Side-chain swaps in an antibody against a Halosimplex DUF2795 protein

The surface covered by this antibody Fv was a patch of helices and loops on a DUF2795 domain-containing protein from Halosimplex, where acidic side chains lay beside aromatic and small nonpolar ones. All structures and binding outcomes here were computed, and none was measured.

Target sequence: MELELAELGEYLEQFDYPTERDELAAACGGVELRLAEGERNLGDLLAGAHTDRFDSADDAYTAVQNDLPREAVGEPYQSEGEGD

Starting antibody: VH: QVQLKESGPGLVAPSQSLSITCTVSGFSLTSHHVNWVRQPPGKGLEWLGMILKSGRTYYNSALKSRLSISKDNSKSQVFLKMNSLHTDDTARYYCARRSGGKKVYWGQGTTLTVSS VL: DIQMTQSPASLSASVGETVTITCRASGNVVNLVAWYQQKQGKSPQLLVYYASLLGDGVPSRFSGSGSGTQYSLKINSLQPEDFGSYYCQHNFLFTSTFGGGTKLEIK

The two are predicted to dock like this:
Amino acid sequence: MELELAELGEYLEQFDYPTERDELAAACGGVELRLAEGERNLGDLLAGAHTDRFDSADDAYTAVQNDLPREAVGEPYQSEGEGD
Amino acid sequence: QVQLKESGPGLVAPSQSLSITCTVSGFSLTSHHVNWVRQPPGKGLEWLGMILKSGRTYYNSALKSRLSISKDNSKSQVFLKMNSLHTDDTARYYCARRSGGKKVYWGQGTTLTVSS
Amino acid sequence: DIQMTQSPASLSASVGETVTITCRASGNVVNLVAWYQQKQGKSPQLLVYYASLLGDGVPSRFSGSGSGTQYSLKINSLQPEDFGSYYCQHNFLFTSTFGGGTKLEIK
């Protein structure tokens, strides 16, 4: 199943929190998150989080965003590295 | 200790309305979703609907026109209302709550008989 | 709503046998499938969640598998306490549907 990045927040609200990271990662293993550049497996993104549990959909959402490469989310390139 | 307990009228006439109350303890209704499920005698389970911790509701589409789920967070109560009862609505009615997916707490259920 | 077609509706087996119950979803439920056991006169009890994870305290002779629209519950080496009714359920996108159930009886 493909999921747009804009839909991620609502998608994560269907689950019951708190939940263990690896359990939510398993629940999301069939979901591909569509990005500006390709797609990423949502389960894999959740499994890569730096915490071992999520207390809310917002926590899970933030963890996914922190794992995304800047180019994949279509964010305008800010050139701190480029200008140097 | 998480518990759910259903209570209702037991016997109701056709065309009337049903109101069943799920009283919860050991958790807050502001922290967890609650589901309603029924089971006619000798038959399978049927999901009726859900109320989220936010108060948003979702319903079985086949029953949606007759169902209403609401709650009172301060009283720890969830309400199931069903209008225009038929004899086919005779069933055991359950409320249930999930815990992170890996555990489901069920009430013991309450029986509704729809008969004239 | 996505429907769950469960088979078989009834099954007769002996203690020590291995049985498999299947559910087909009418649309992709992305592994958001649970399996329940229900003893007569009792509330349902969770066996498997997210298609393949065991619920708390569930014996390892139970296992779930599947993806997309096809899901299965396997019971290895049936015990006397395993006889009863079994249901699959999807919990996809704030809605839910149960399968029609499987009555597992002693042969």

Antibody residues are labelled heavy or light and numbered sequentially along each chain, not by an antibody scheme. Each variant was built on and compared with the incumbent, the best design up to that point.

The first variant combined heavy R98K with light F94L. The arginine, in CDR-H3, had rested against target D16, and the phenylalanine, in CDR-L3, against target E10, E13 and Q14. Computed binding went down sharply, and no reliable complex emerged. Both swaps kept the general chemistry, so shape may have mattered at one site or both.

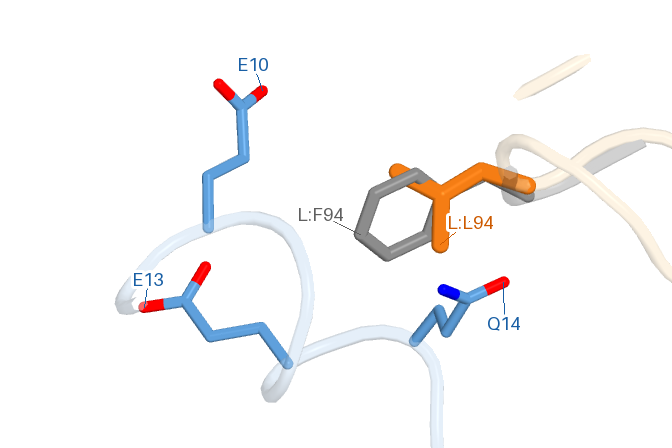
Light F94L overlaid on the incumbent's pose near target E10, E13 and Q14, with the old side chain gray, the new one orange and target residues blue. Only one of the repeated predictions is pictured each time, with dashes for its possible hydrogen bonds; the text goes by what most predictions agree on, which may be fewer bonds.

Next came heavy G100S with light G55A. The heavy glycine had grazed target D16, P18, T19 and E23, while the light one had no regular partner. This variant came out far behind in the prediction, without a dependable placement. Perhaps CDR-H3 had no room for a side chain so near the target, although the swaps were not separated.

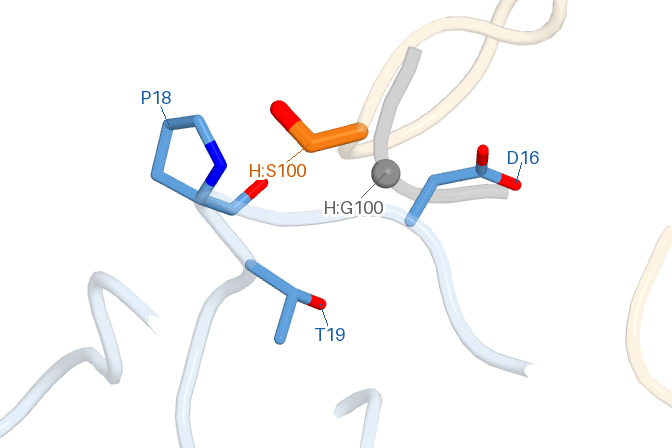
Heavy G100S overlaid on the incumbent's pose near target D16, P18 and T19.

Light V30D changed a CDR-L1 valine that lay against target M1. Computed binding went down. The aspartate still reached that methionine, but a negative charge probably suited neither a nonpolar neighbour nor an acidic target.

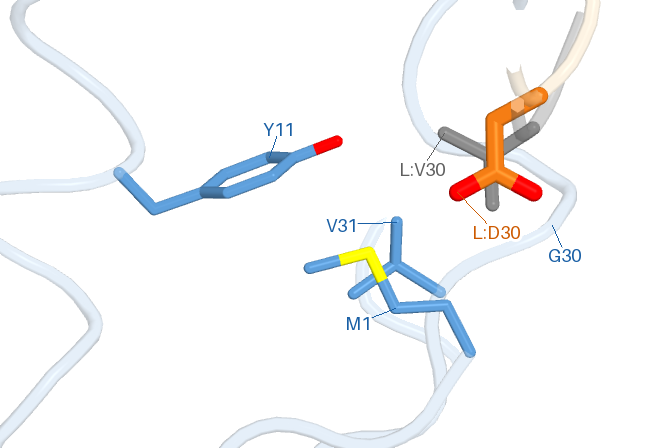
Light V30D with target M1, Y11, G30 and V31.

Light Y50L was paired with light N91T. The CDR-L2 tyrosine had covered target F15, E23 and A27, and the CDR-L3 asparagine had brushed target Q14. The pair fell far behind in the prediction. Threonine kept the faint contact, but leucine no longer reached target F15, and a new salt bridge from heavy K102 to target E20 did not compensate. The missing aromatic contact was a plausible cause.

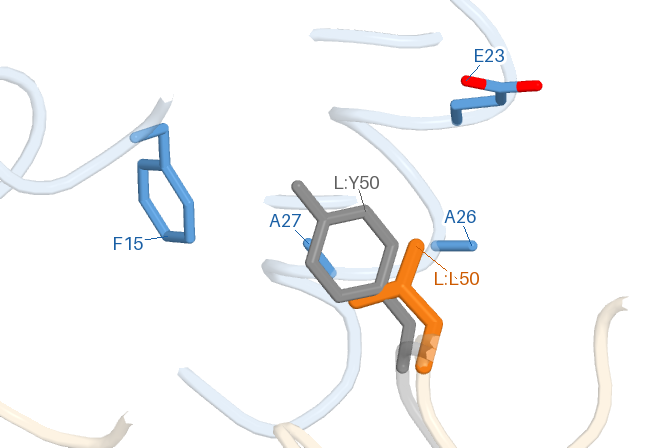
Light Y50L with target F15, E23, A26 and A27.

Heavy R98I and light L32F replaced the arginine beside target D16 and a CDR-L1 leucine seated on target F15 and A27. Computed binding dropped steeply, leaving the arrangement of the complex uncertain. Losing a positive charge near the aspartate, crowding the leucine's site, or both could have been responsible.

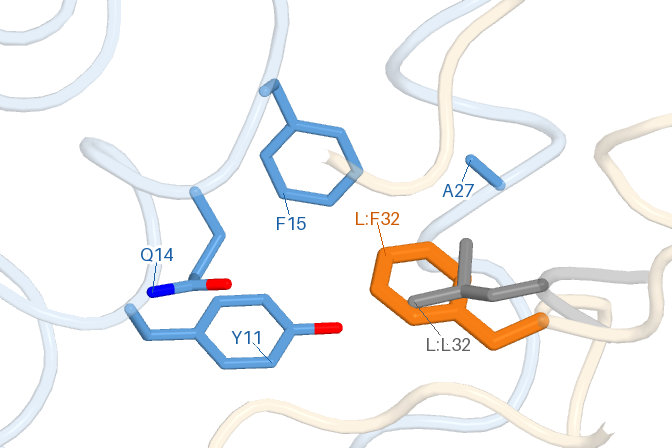
Light L32F with target Y11, Q14, F15 and A27.

Another variant joined heavy H33R to light F92Y. The CDR-H1 histidine had skimmed target residues E13 through D16, and the CDR-L3 phenylalanine had leaned on target M1. The prediction put it far behind, with no trustworthy pose. Arginine may have been too long despite its complementary charge, or the added hydroxyl may have been poorly accommodated.

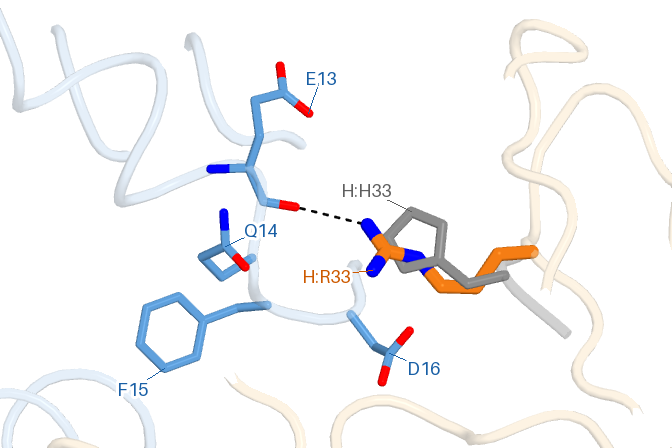
Heavy H33R with target E13, Q14, F15 and D16.

Light A51T altered a CDR-L2 residue with no lasting target contact. Computed binding went up, and this variant replaced the starting design as incumbent. The threonine also stayed off the target, but light V30 now met target G30, suggesting an indirect effect on the neighbouring loop.

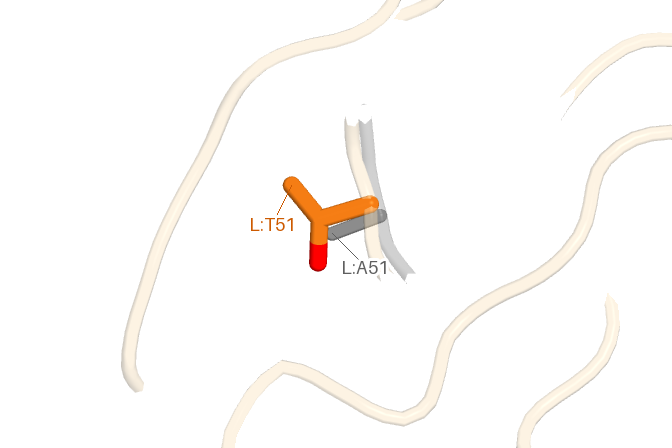
Light A51T, with no target residue near enough to draw.

Heavy L52R and heavy S99G changed residues in CDR-H2 and CDR-H3, neither in steady contact with the target. The variant came out ahead in the prediction, and both swaps were kept. The arginine formed a salt bridge with target E10, and the glycine lightly touched target D16. That aspartate gained a hydrogen bond from heavy H32 and traded a salt bridge with heavy R98 for one with heavy R97, while heavy K53 paired with target E13. Added charge and a more pliable loop may together have settled the heavy chain onto these acids.

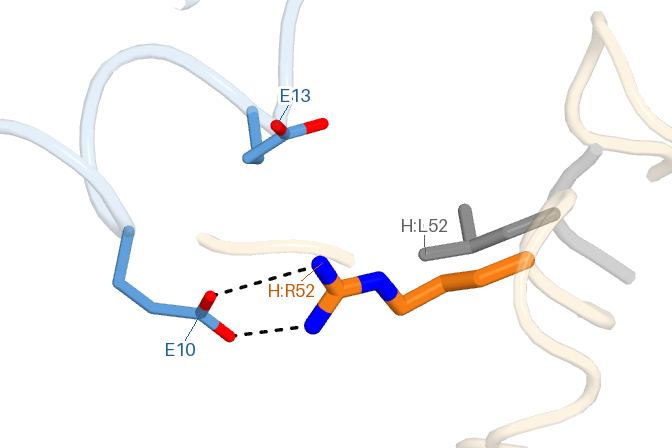
Heavy L52R with target E10 and E13.

Heavy G99A then came with light Y50K, replacing the glycine at the edge of target D16 and the tyrosine over target F15, E23 and A27. Computed binding went far down, and the antibody could not be placed reliably. The methyl group may have hindered the loop, and lysine may have been a poor substitute for a flat ring.

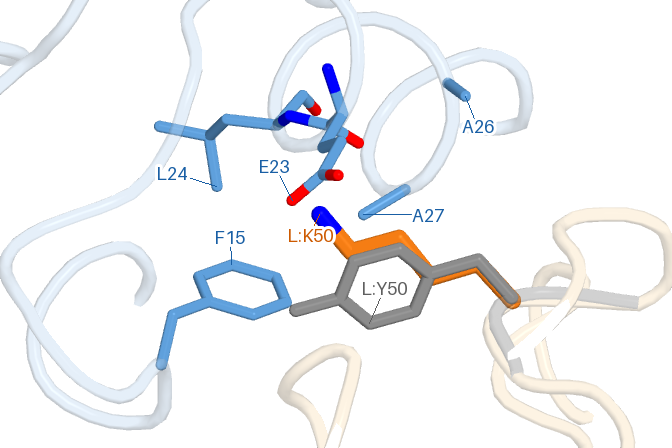
Light Y50K overlaid on the incumbent's pose near target F15, E23, L24, A26 and A27.

Light Y50D changed only that tyrosine, still lying over target F15, E23 and A27. It finished far behind in the prediction and gave no credible complex. Aspartate would have faced a like charge at target E23, but the loss common to the leucine, lysine and aspartate variants was the ring, which pointed to a need for broad aromatic packing.

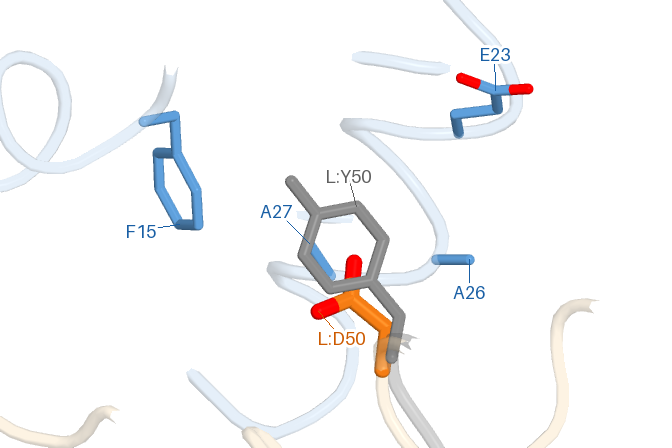
Light Y50D overlaid on the incumbent's pose near target F15, E23, A26 and A27.

Heavy R52H and light N31W replaced the arginine paired with target E10 and a CDR-L1 asparagine that just reached target G30. Computed binding was about level, so the incumbent stayed. The histidine only grazed target E13, and links from heavy H32, H33 and K53 to the target disappeared. In return, the tryptophan lay on target G29 and G30, light L53 met target A26, light F94 met target E10, and heavy R98 bridged to target D16. The gains seemingly offset the losses.

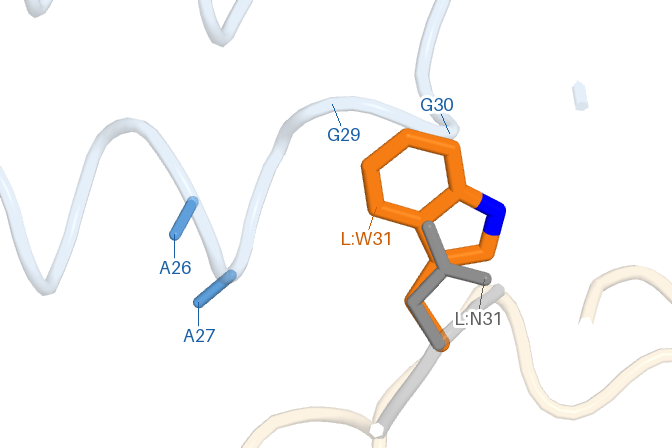
Light N31W with target A26, A27, G29 and G30.

Light G55A returned alongside light N91S. The glycine had no consistent target contact, and the asparagine had only brushed target Q14. This variant moved ahead in the prediction and became the incumbent. Neither position changed its contacts. Heavy K102 gained a salt bridge to target E20, but that had also appeared with light Y50L and N91T, so the contacts did not fully explain the gain. Tolerance of light A55 here made heavy G100S the likelier problem in their earlier pairing.

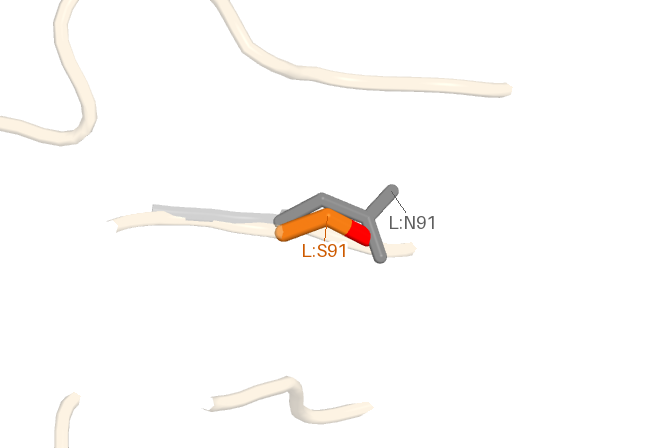
Light N91S, with no target residue within drawing range.

Light F92L exchanged a ring that by then rested on target M1 and Y11. The prediction was roughly a tie, and the swap was not kept. Leucine held target Y11 but lost M1, while heavy R52 and S54 picked up polar contacts with target D84. A smaller nonpolar side chain apparently sufficed, perhaps helped by those contacts.

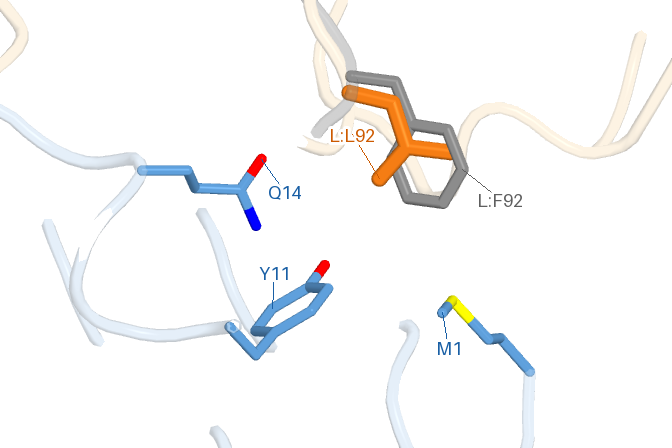
Light F92L with target M1, Y11 and Q14.

Heavy H33N replaced a histidine now hydrogen-bonded to the backbone of target E13. Computed binding went down. The asparagine merely skimmed target D16, and heavy H32, K53 and R97 lost their bonds to target D16 and E13. New salt bridges from heavy R52 to target D84 and heavy R98 to target D16 did not make up the difference. The histidine probably helped align the surrounding polar network.

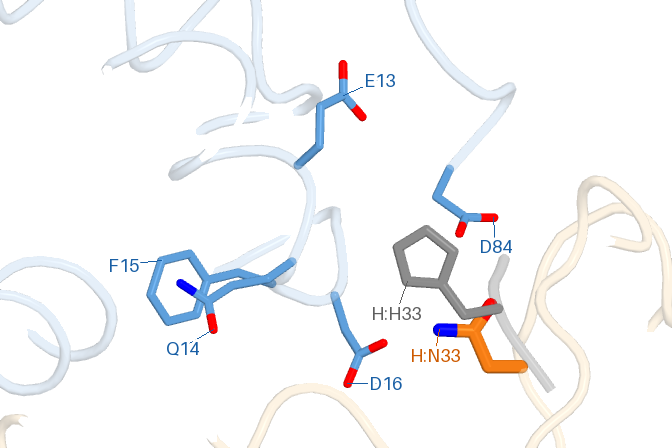
Heavy H33N with target E13, Q14, F15, D16 and D84.

Light F94K changed the phenylalanine lying along target E13 and Q14. It came out far behind in the prediction. The lysine found no stable partner, and although heavy R52 reached target Q14, heavy H32, K53 and R97 again lost their bonds. Even beside a glutamate, this site seemed to need a ring more than a charge, consistent with the earlier variant containing light F94L.

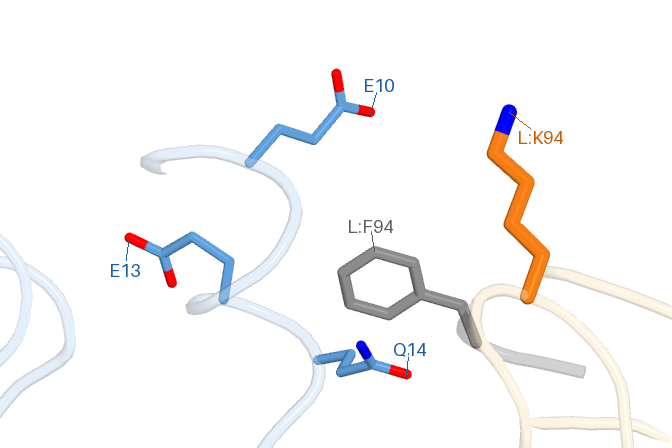
Light F94K with target E10, E13 and Q14.

The best design overall carried heavy L52R and S99G with light A51T, G55A and N91S. It stood far ahead of the start in the prediction, with a confidently modelled interface.

Final antibody: VH: QVQLKESGPGLVAPSQSLSITCTVSGFSLTSHHVNWVRQPPGKGLEWLGMIRKSGRTYYNSALKSRLSISKDNSKSQVFLKMNSLHTDDTARYYCARRGGGKKVYWGQGTTLTVSS VL: DIQMTQSPASLSASVGETVTITCRASGNVVNLVAWYQQKQGKSPQLLVYYTSLLADGVPSRFSGSGSGTQYSLKINSLQPEDFGSYYCQHSFLFTSTFGGGTKLEIK

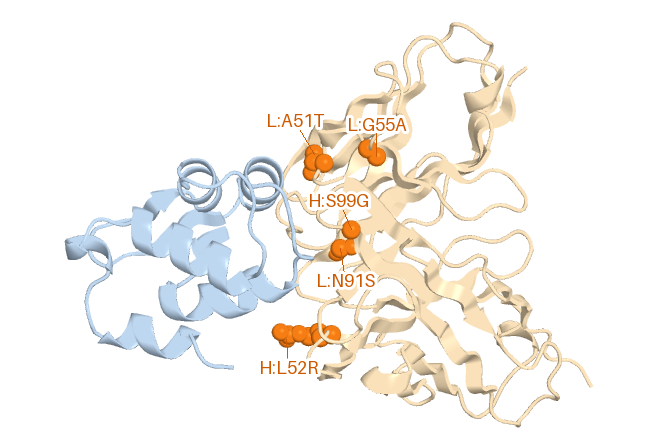
The whole final complex, with the target pale blue, the antibody pale orange and side chains that differ from the start as orange spheres.

Along the target's acids, the predictions favored well-placed positive charges and hydrogen bonds: heavy R52 at target E10, heavy K53 and H33 at target E13, heavy H32, R97 and R98 around target D16, and heavy K102 at target E20. They also leaned toward glycine at heavy 99 and 100, though that evidence came from paired swaps.

From the light chain they favored packing, with aromatic Y50 and aliphatic L32 over target F15 and A27, aromatic light F94 along target E13 and Q14, and nonpolar light V30 at target M1. Light Y49 and L93 hydrogen-bonded to target E23 and Q14 respectively but were never varied, and light 92 accepted either phenylalanine or leucine. The predictions argued against an acid at light 30, against replacing heavy H33, and especially against trading the rings at light 50 and 94 for charges, however acidic the nearby surface looked.